# Nanobody variants against a Hymenobacter gliding motility-associated protein

The target was the gliding motility-associated C-terminal domain-containing protein from Hymenobacter.

Target sequence: MTFSAPVEVRVEPALAIFIPNIFTPNHDGKNDVFELKLQYPRTFQLQVFNRWGREVFNTSTYGDFWTGSGASEGAYYYLCRYSTDCDPAEQTVKGWISLAP

Starting nanobody, numbered sequentially along the chain: DVQLVESGGGLVQAGGSLRVSCAASGRTSDIDDMGWFRQAPGKEREFVAAIDLKPNNKYYADSVKGRFTISRDSAKNTVYLQMNSLKPEDTAVYYCAAFGIFPDRDKDRWKVDFYWGQGTQVTVSS

In silico complex, binder last:
Amino acid sequence: MTFSAPVEVRVEPALAIFIPNIFTPNHDGKNDVFELKLQYPRTFQLQVFNRWGREVFNTSTYGDFWTGSGASEGAYYYLCRYSTDCDPAEQTVKGWISLAP
Amino acid sequence: DVQLVESGGGLVQAGGSLRVSCAASGRTSDIDDMGWFRQAPGKEREFVAAIDLKPNNKYYADSVKGRFTISRDSAKNTVYLQMNSLKPEDTAVYYCAAFGIFPDRDKDRWKVDFYWGQGTQVTVSS
Repeated sequence: MTFSAPVEVRVEPALAIFIPNIFTPNHDGKNDVFELKLQYPRTFQLQVFNRWGREVFNTSTYGDFWTGSGASEGAYYYLCRYSTDCDPAEQTVKGWISLAP
Repeated sequence: DVQLVESGGGLVQAGGSLRVSCAASGRTSDIDDMGWFRQAPGKEREFVAAIDLKPNNKYYADSVKGRFTISRDSAKNTVYLQMNSLKPEDTAVYYCAAFGIFPDRDKDRWKVDFYWGQGTQVTVSS
């Protein structure tokens, strides 16, 4: 059994970071935390804000995550600054994360 | 200071369409993102959609994805929410929001300021 040539898979994913858009801190072992995944992280900072602009979580340690403990359901704004070995220039990503039951 | 004015709310039958808009005025250079939240009676205000003003990434709540489209007119500092295939569950006051991201001069961190409009009522009847 043979595959055709893998020429069309030469397009590397541009995505160096994975960011969930929802988490459900209900202790079922699935999506219980807000955790970002990086390939080859060099620097990292994550901040999370509620809809009133109040910072509810921050960390500069890759691998830390936000549990949502004590937070209401709803949308939260995240701001992440990071660099990787593949792209040492600091990148900034931002967006919204839903905290759901 | 930033002021947000919503318009375009109203009554529409289920399955119908409605477009709401939000015009920003004042210190609009301080805005990085704009978006929409909604609040039904007795419920918490929930996220609907947002758009980065640069580079124009769009974000949607799962409950509206595929039915609602957020867009902007940068010349008018205006953001639109096109709402299609409306359901009675979409009935709410729709609030425009704007977000400014600023460096914290004393820390290697960022601050976020949120600005809110007064809301526009959308009612979807069966």

All structures and binding outcomes here were computed, and none was measured experimentally.

## Around target Trp52 and Lys94

The first variant changed the nanobody's tyrosine 59 to valine and phenylalanine 114 to leucine. Predicted binding was about the same, so the starting design remained the current lead. In CDR2, Tyr59 had hydrogen-bonded to the target's Lys94 backbone and rested on Gly95 and Trp96, whereas valine made no lasting contact. In CDR3, Leu114 kept target Trp52 and Gly53 but lost Arg51.

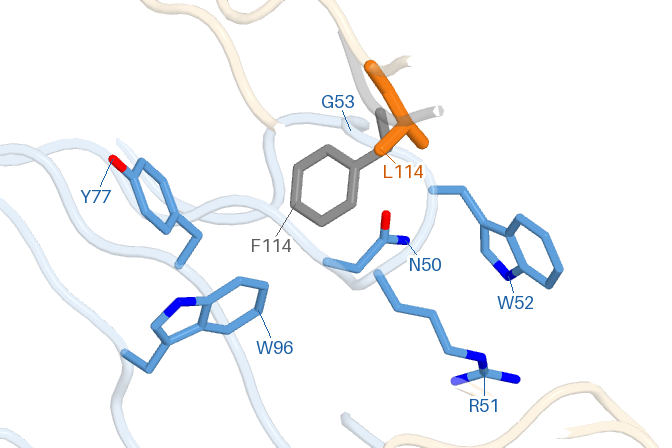
Phenylalanine 114 to leucine near target Arg51, Trp52 and Gly53, with the old side chain gray, the new one orange and target residues blue. Dashes in these pictures mark polar contacts in a single prediction; the discussion ignores those that don't recur across predictions.

Mutating aspartate 33 to glutamate in CDR1 left expected affinity essentially unchanged, and the lead stayed. The longer acid kept a hydrogen bond to target Tyr77 and added one to Trp96, but gave up the salt bridge with Lys94, apparently an even trade.

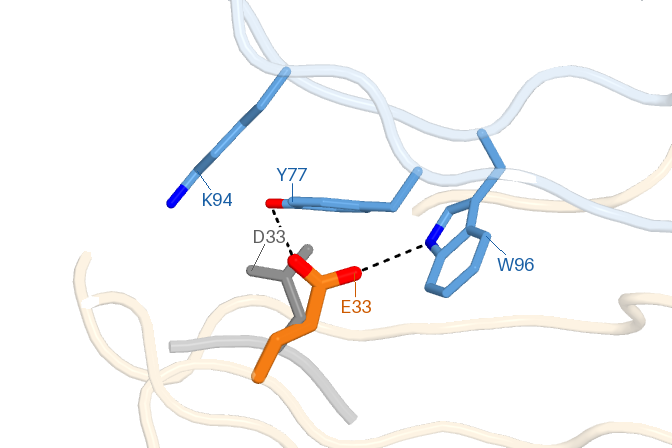
Aspartate 33 to glutamate, with target Tyr77, Lys94 and Trp96.

## CDR3 and the target's strands

A variant combining aspartate 32 to threonine, alanine 50 to glycine, arginine 109 to asparagine and valine 112 to lysine was predicted to bind more weakly and was dropped. Its placement on the target was uncertain. In the lead, Ala50 touched target Trp96, Arg109 paired with Glu55, and Val112 lay against Phe49 and Tyr77. Lost packing, a lost salt bridge or a charge on that aromatic patch could each have contributed.

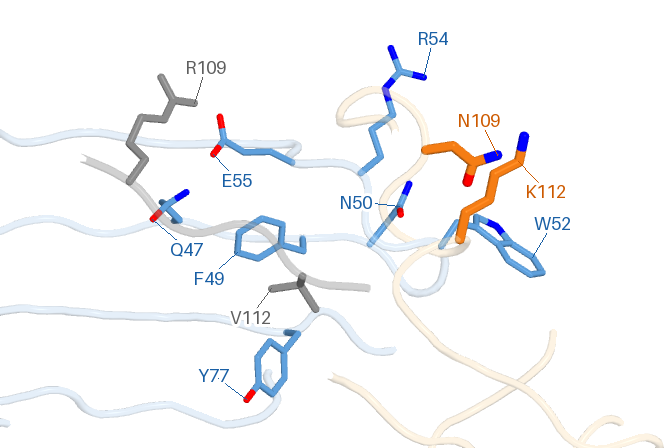
Arginine 109 to asparagine and valine 112 to lysine, overlaid on the earlier pose near target Phe49, Glu55 and Tyr77.

Isoleucine 101 to tyrosine, together with tryptophan 110 to phenylalanine, was expected to enhance affinity, and this variant became the current lead. Tyr101 kept target Leu79 and Lys94 while exchanging Tyr77 for Thr92. Phe110 preserved the backbone hydrogen bond to target Gln47 and the packing on Leu79 and Arg81. Both rings plausibly suited the surface around Leu79, though their contributions could not be separated.

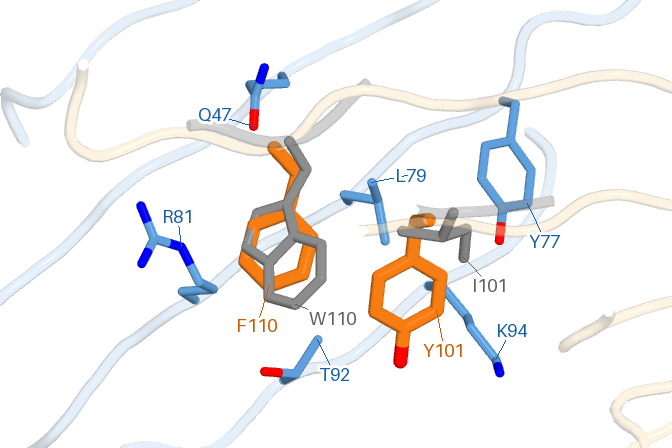
Isoleucine 101 to tyrosine and tryptophan 110 to phenylalanine, with target Gln47, Leu79, Arg81, Thr92 and Lys94.

Next came alanine 50 to phenylalanine, proline 103 to leucine, aspartate 108 to asparagine and valine 112 to leucine. The modelled interface improved, and all four were carried forward. Phe50 set a ring against target Trp96, Leu103 reached Arg81, and Leu112 added Gly53 to its aromatic partners. Asn108 replaced a salt bridge to target Arg81 with a hydrogen bond and gained a backbone bond to Gln45. The nanobody's framework residues Arg45 and Trp116 also met target Trp52. Broader packing may explain the gain, but no mutation was isolated.

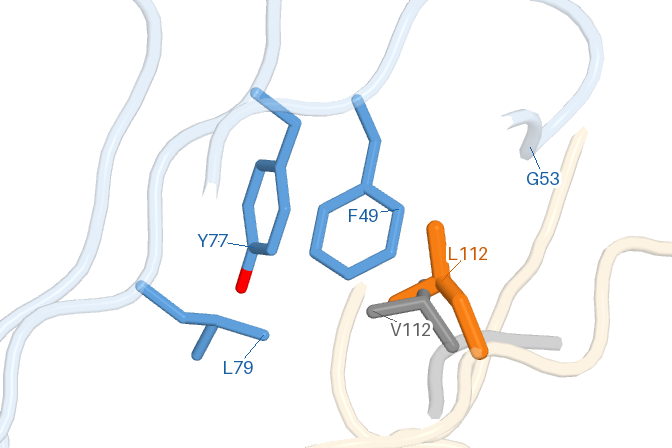
Valine 112 to leucine, with target Phe49, Gly53 and Tyr77.

Aspartate 32 to asparagine, aspartate 52 to leucine, tyrosine 59 to glutamate and leucine 112 to glutamine were jointly predicted to destabilize the complex severely, and were discarded. No reliable binding geometry emerged. The mutations removed Asp52's salt bridge with target Lys94 and put polar groups where Tyr59 and Leu112 had covered aromatic residues, all possible causes.

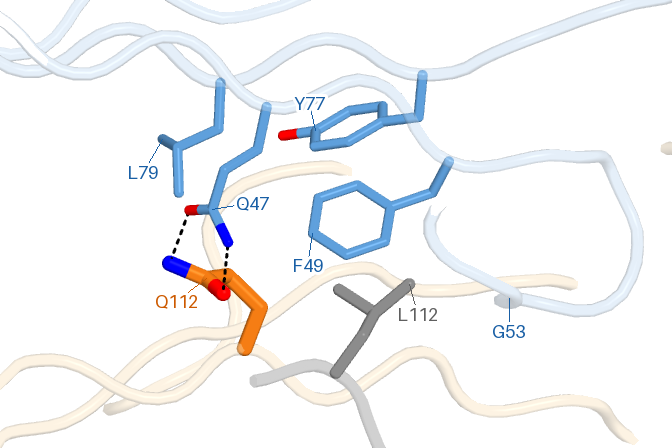
Leucine 112 to glutamine, with target Phe49, Gly53 and Tyr77.

## The Trp96, Trp52 and Arg81 patches

With aspartate 32 to glutamate and phenylalanine 50 to lysine, the modelled interface deteriorated sharply, and the lead was retained. Position 32 only grazed target Lys94 either way. Lys50, however, lost target Trp96 and merely brushed Gly95, while framework packing on Arg51 and Trp52 disappeared. Replacing a ring with a flexible, charged chain was the likelier cause.

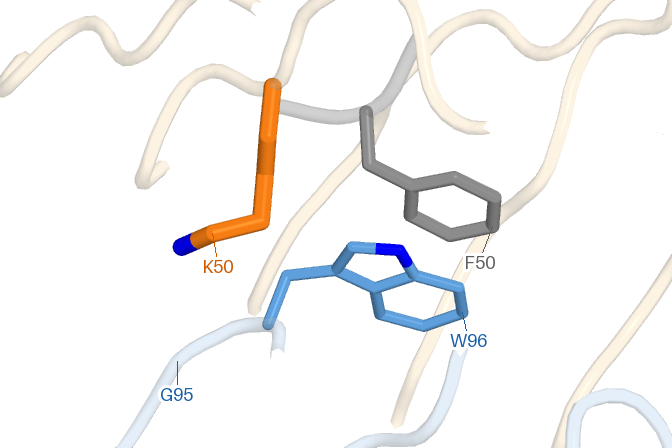
Phenylalanine 50 to lysine, with target Gly95 and Trp96.

Phenylalanine 114 to valine gave a variant predicted to bind more tightly, which became the current lead. Position 114 moved from target Arg51 and Gly53 to Trp52, and the nanobody's Phe99 and Trp116 gained packing on Arg51, although Tyr59 lost its hydrogen bond. The smaller side chain may have let its neighbours settle closer. Leucine had brought no gain here, but in an earlier background and alongside another mutation.

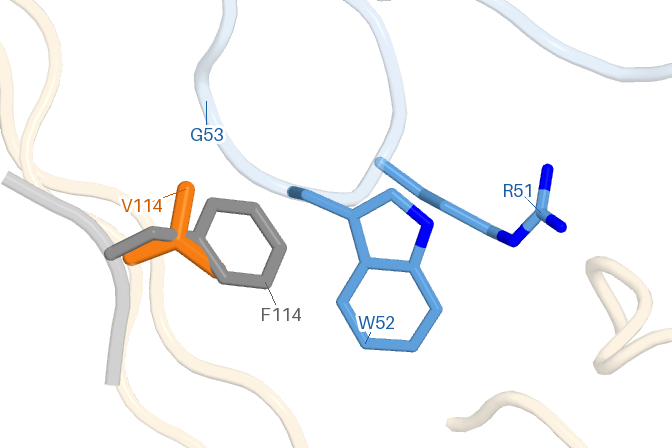
Phenylalanine 114 to valine, with target Arg51, Trp52 and Gly53.

Combining lysine 54 to aspartate, tyrosine 59 to isoleucine, leucine 103 to tryptophan and leucine 112 to asparagine was expected to reduce affinity greatly, so none was kept. Asp54 made no stable contact, Ile59 lost target Gly95, and Asn112 exchanged Tyr77 for Leu79. Trp103 lay against target Gln45 and Arg81, while the nanobody's Asn108 lost its hydrogen bonds to both. Crowding by tryptophan or polarity at 112 may have been responsible.

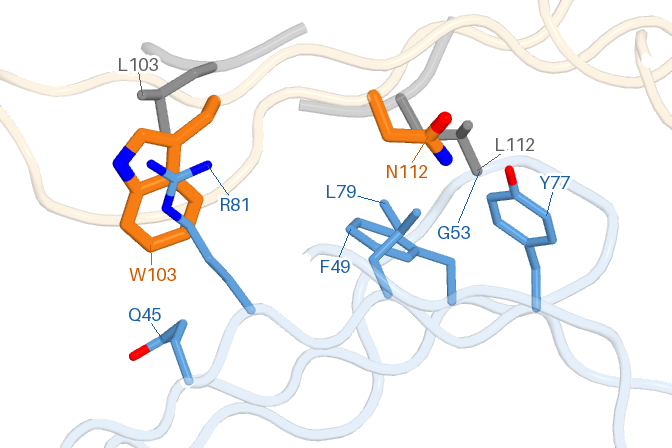
Leucine 103 to tryptophan and leucine 112 to asparagine, with target Gln45, Phe49, Tyr77, Leu79 and Arg81.

Phenylalanine 50 to tyrosine was predicted to weaken binding and was not adopted. The ring still met target Trp96, but the nanobody's Tyr59 lost Gly95 and its Phe99 lost Arg51. The added hydroxyl gained no hydrogen bond to the target and perhaps disturbed a close fit.

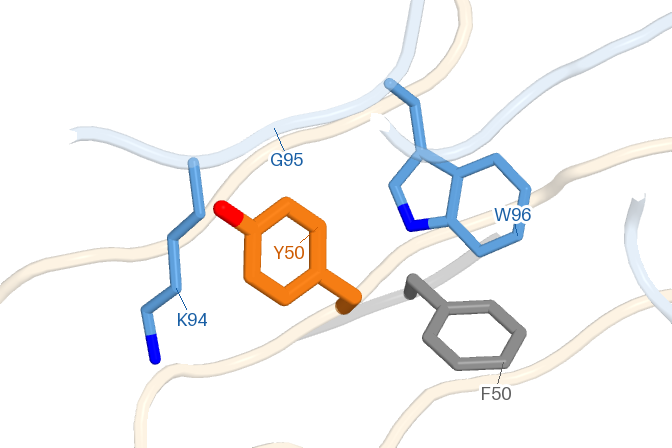
Phenylalanine 50 to tyrosine, with target Lys94, Gly95 and Trp96.

Mutating leucine 112 to proline was predicted to destabilize the complex greatly, and leucine stayed. The variant could not be placed with confidence. Leucine had covered target Phe49 and Tyr77; proline, although nonpolar, has less reach and restricts the backbone, so it may have both uncovered the patch and distorted CDR3.

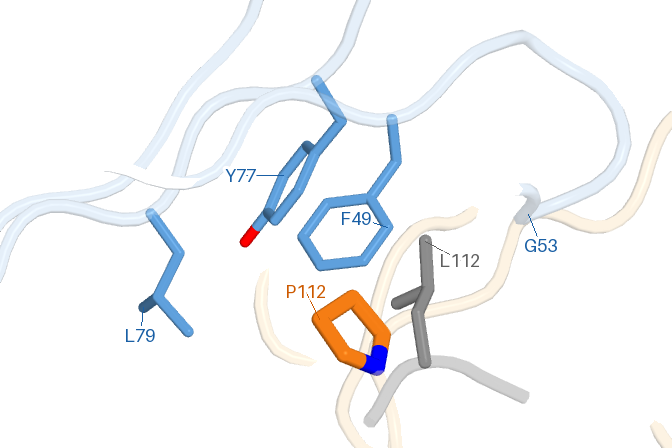
Leucine 112 to proline, with target Phe49, Tyr77 and Leu79.

Leucine 103 to glutamate with asparagine 108 to glutamine made little difference to expected affinity, leaving the lead in place. Glu103 turned a glancing contact with target Arg81 into a salt bridge. Gln108 kept the backbone bonds to target Gln45 and Arg81 but lost the side-chain bond to Arg81, possibly cancelling any benefit.

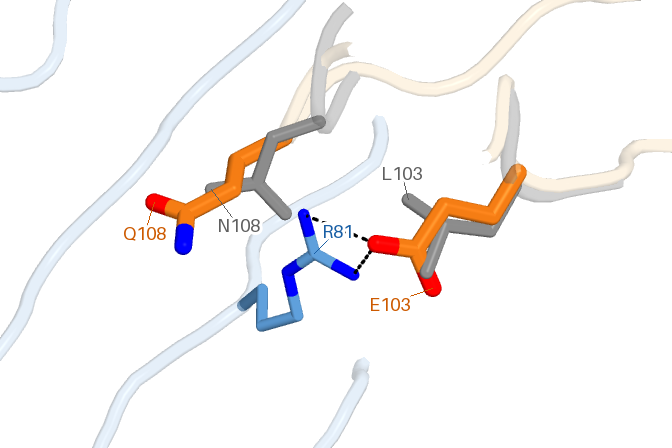
Leucine 103 to glutamate and asparagine 108 to glutamine, with target Arg81.

## From target Arg51 to Trp96

After phenylalanine 99 was mutated to asparagine, the modelled interface deteriorated, and the variant was set aside. This CDR3 ring had spanned target Arg51, Tyr77 and Trp96, whereas asparagine reached only Tyr77. Target Arg51 also lost its salt bridge with framework Glu44 and sat near the like-charged framework Arg45, suggesting that the ring had helped position it.

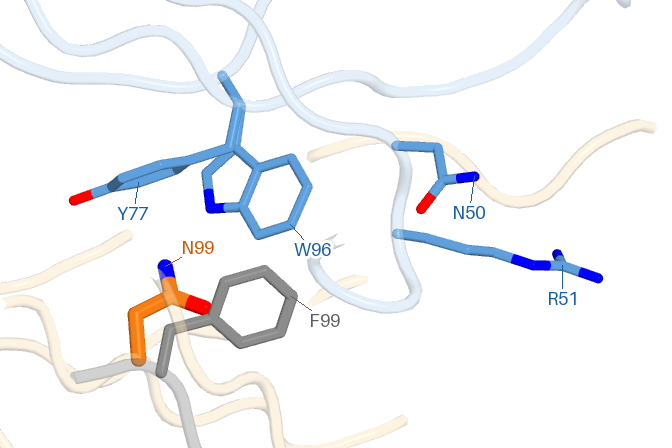
Phenylalanine 99 to asparagine, with target Arg51, Tyr77 and Trp96.

A variant with phenylalanine 50 to arginine and phenylalanine 99 to isoleucine was predicted to bind more weakly and was not kept. Arg50 still touched target Trp96 and hydrogen-bonded to the Lys94 backbone, but brought positive charge near that lysine. Ile99 held target Tyr77 and Trp96 without Arg51. The nanobody shifted, exchanging several framework contacts, so charge repulsion and the missing rings were both plausible causes.

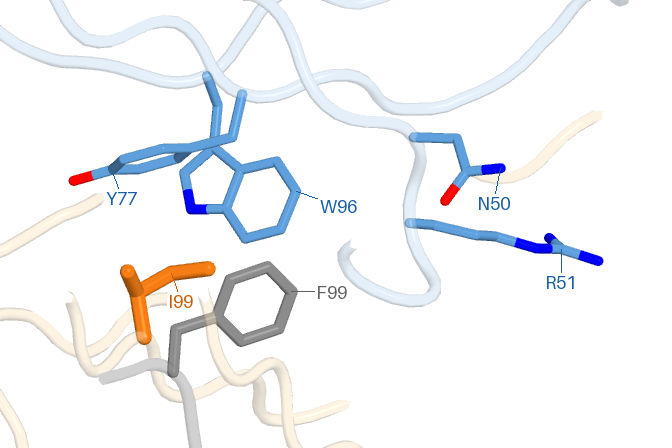
Phenylalanine 99 to isoleucine, with target Arg51, Tyr77 and Trp96.

Phenylalanine 50 to leucine, lysine 54 to serine, phenylalanine 99 to tyrosine and phenylalanine 110 to tyrosine together left the modelled interface about as good, and the lead stood. Leu50 retained target Trp96, while Ser54 gave up a marginal contact. Tyr99 hydrogen-bonded to the target's Arg51 backbone, and Tyr110 to Thr92. These gains may have been offset as Tyr99 left target Tyr77 and framework Phe37 and Phe47 left Trp96.

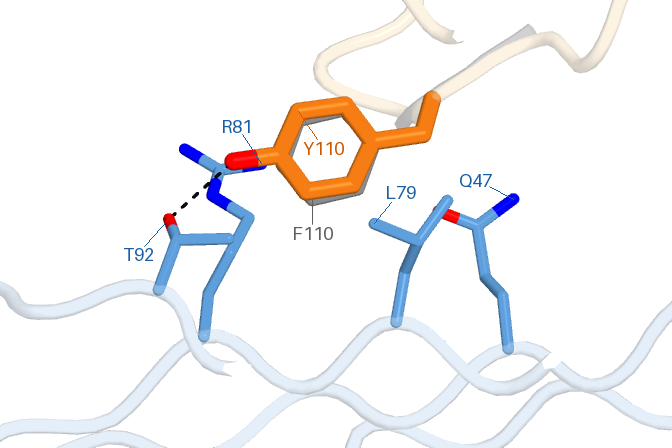
Phenylalanine 110 to tyrosine, with target Gln47, Leu79, Arg81 and Thr92.

Tyrosine 59 to phenylalanine had no appreciable effect on predicted binding, and tyrosine was retained. Either ring covered target Gly95 and Trp96, suggesting that the hydroxyl was dispensable.

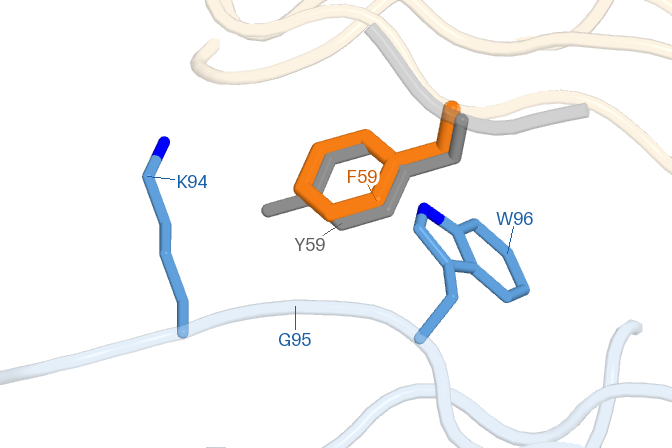
Tyrosine 59 to phenylalanine, with target Lys94, Gly95 and Trp96.

## The complete interface

The best design was the lead carrying Phe50, Tyr101, Leu103, Asn108, Phe110, Leu112 and Val114. It had a confidently modelled interface and was predicted to bind far more tightly than the starting nanobody.

Final sequence: DVQLVESGGGLVQAGGSLRVSCAASGRTSDIDDMGWFRQAPGKEREFVAFIDLKPNNKYYADSVKGRFTISRDSAKNTVYLQMNSLKPEDTAVYYCAAFGYFLDRDKNRFKLDVYWGQGTQVTVSS

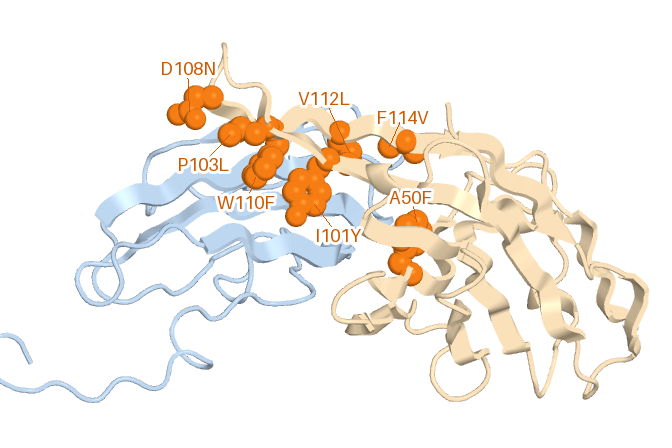
The final complex, with the target pale blue, the nanobody pale orange and side chains that differ from the start as orange spheres.

The predictions favored nonpolar cover for the target's aromatic residues. Target Trp96 was best served by nanobody Phe50, a ring at 59, and framework Phe37 and Phe47. A ring at 99 linked Trp96 to target Arg51, leucine at 112 covered Phe49 and Tyr77, and a small valine at 114 suited Trp52. Aromatics at 101 and 110 fitted around target Leu79.

Polar contacts framed this packing: nanobody Asp33 and Asp52 paired with target Lys94, Glu44 with Arg51, and Arg109 with Glu55, while the backbone at 108 and 110 bonded to target Gln45, Arg81 and Gln47. Extra polar bonds did not by themselves improve predicted affinity.

The predictions argued against tyrosine at 50, asparagine at 99 and proline at 112. Less directly, since other mutations accompanied them, they also disfavored positive charge at 50 and polar or charged side chains at 112.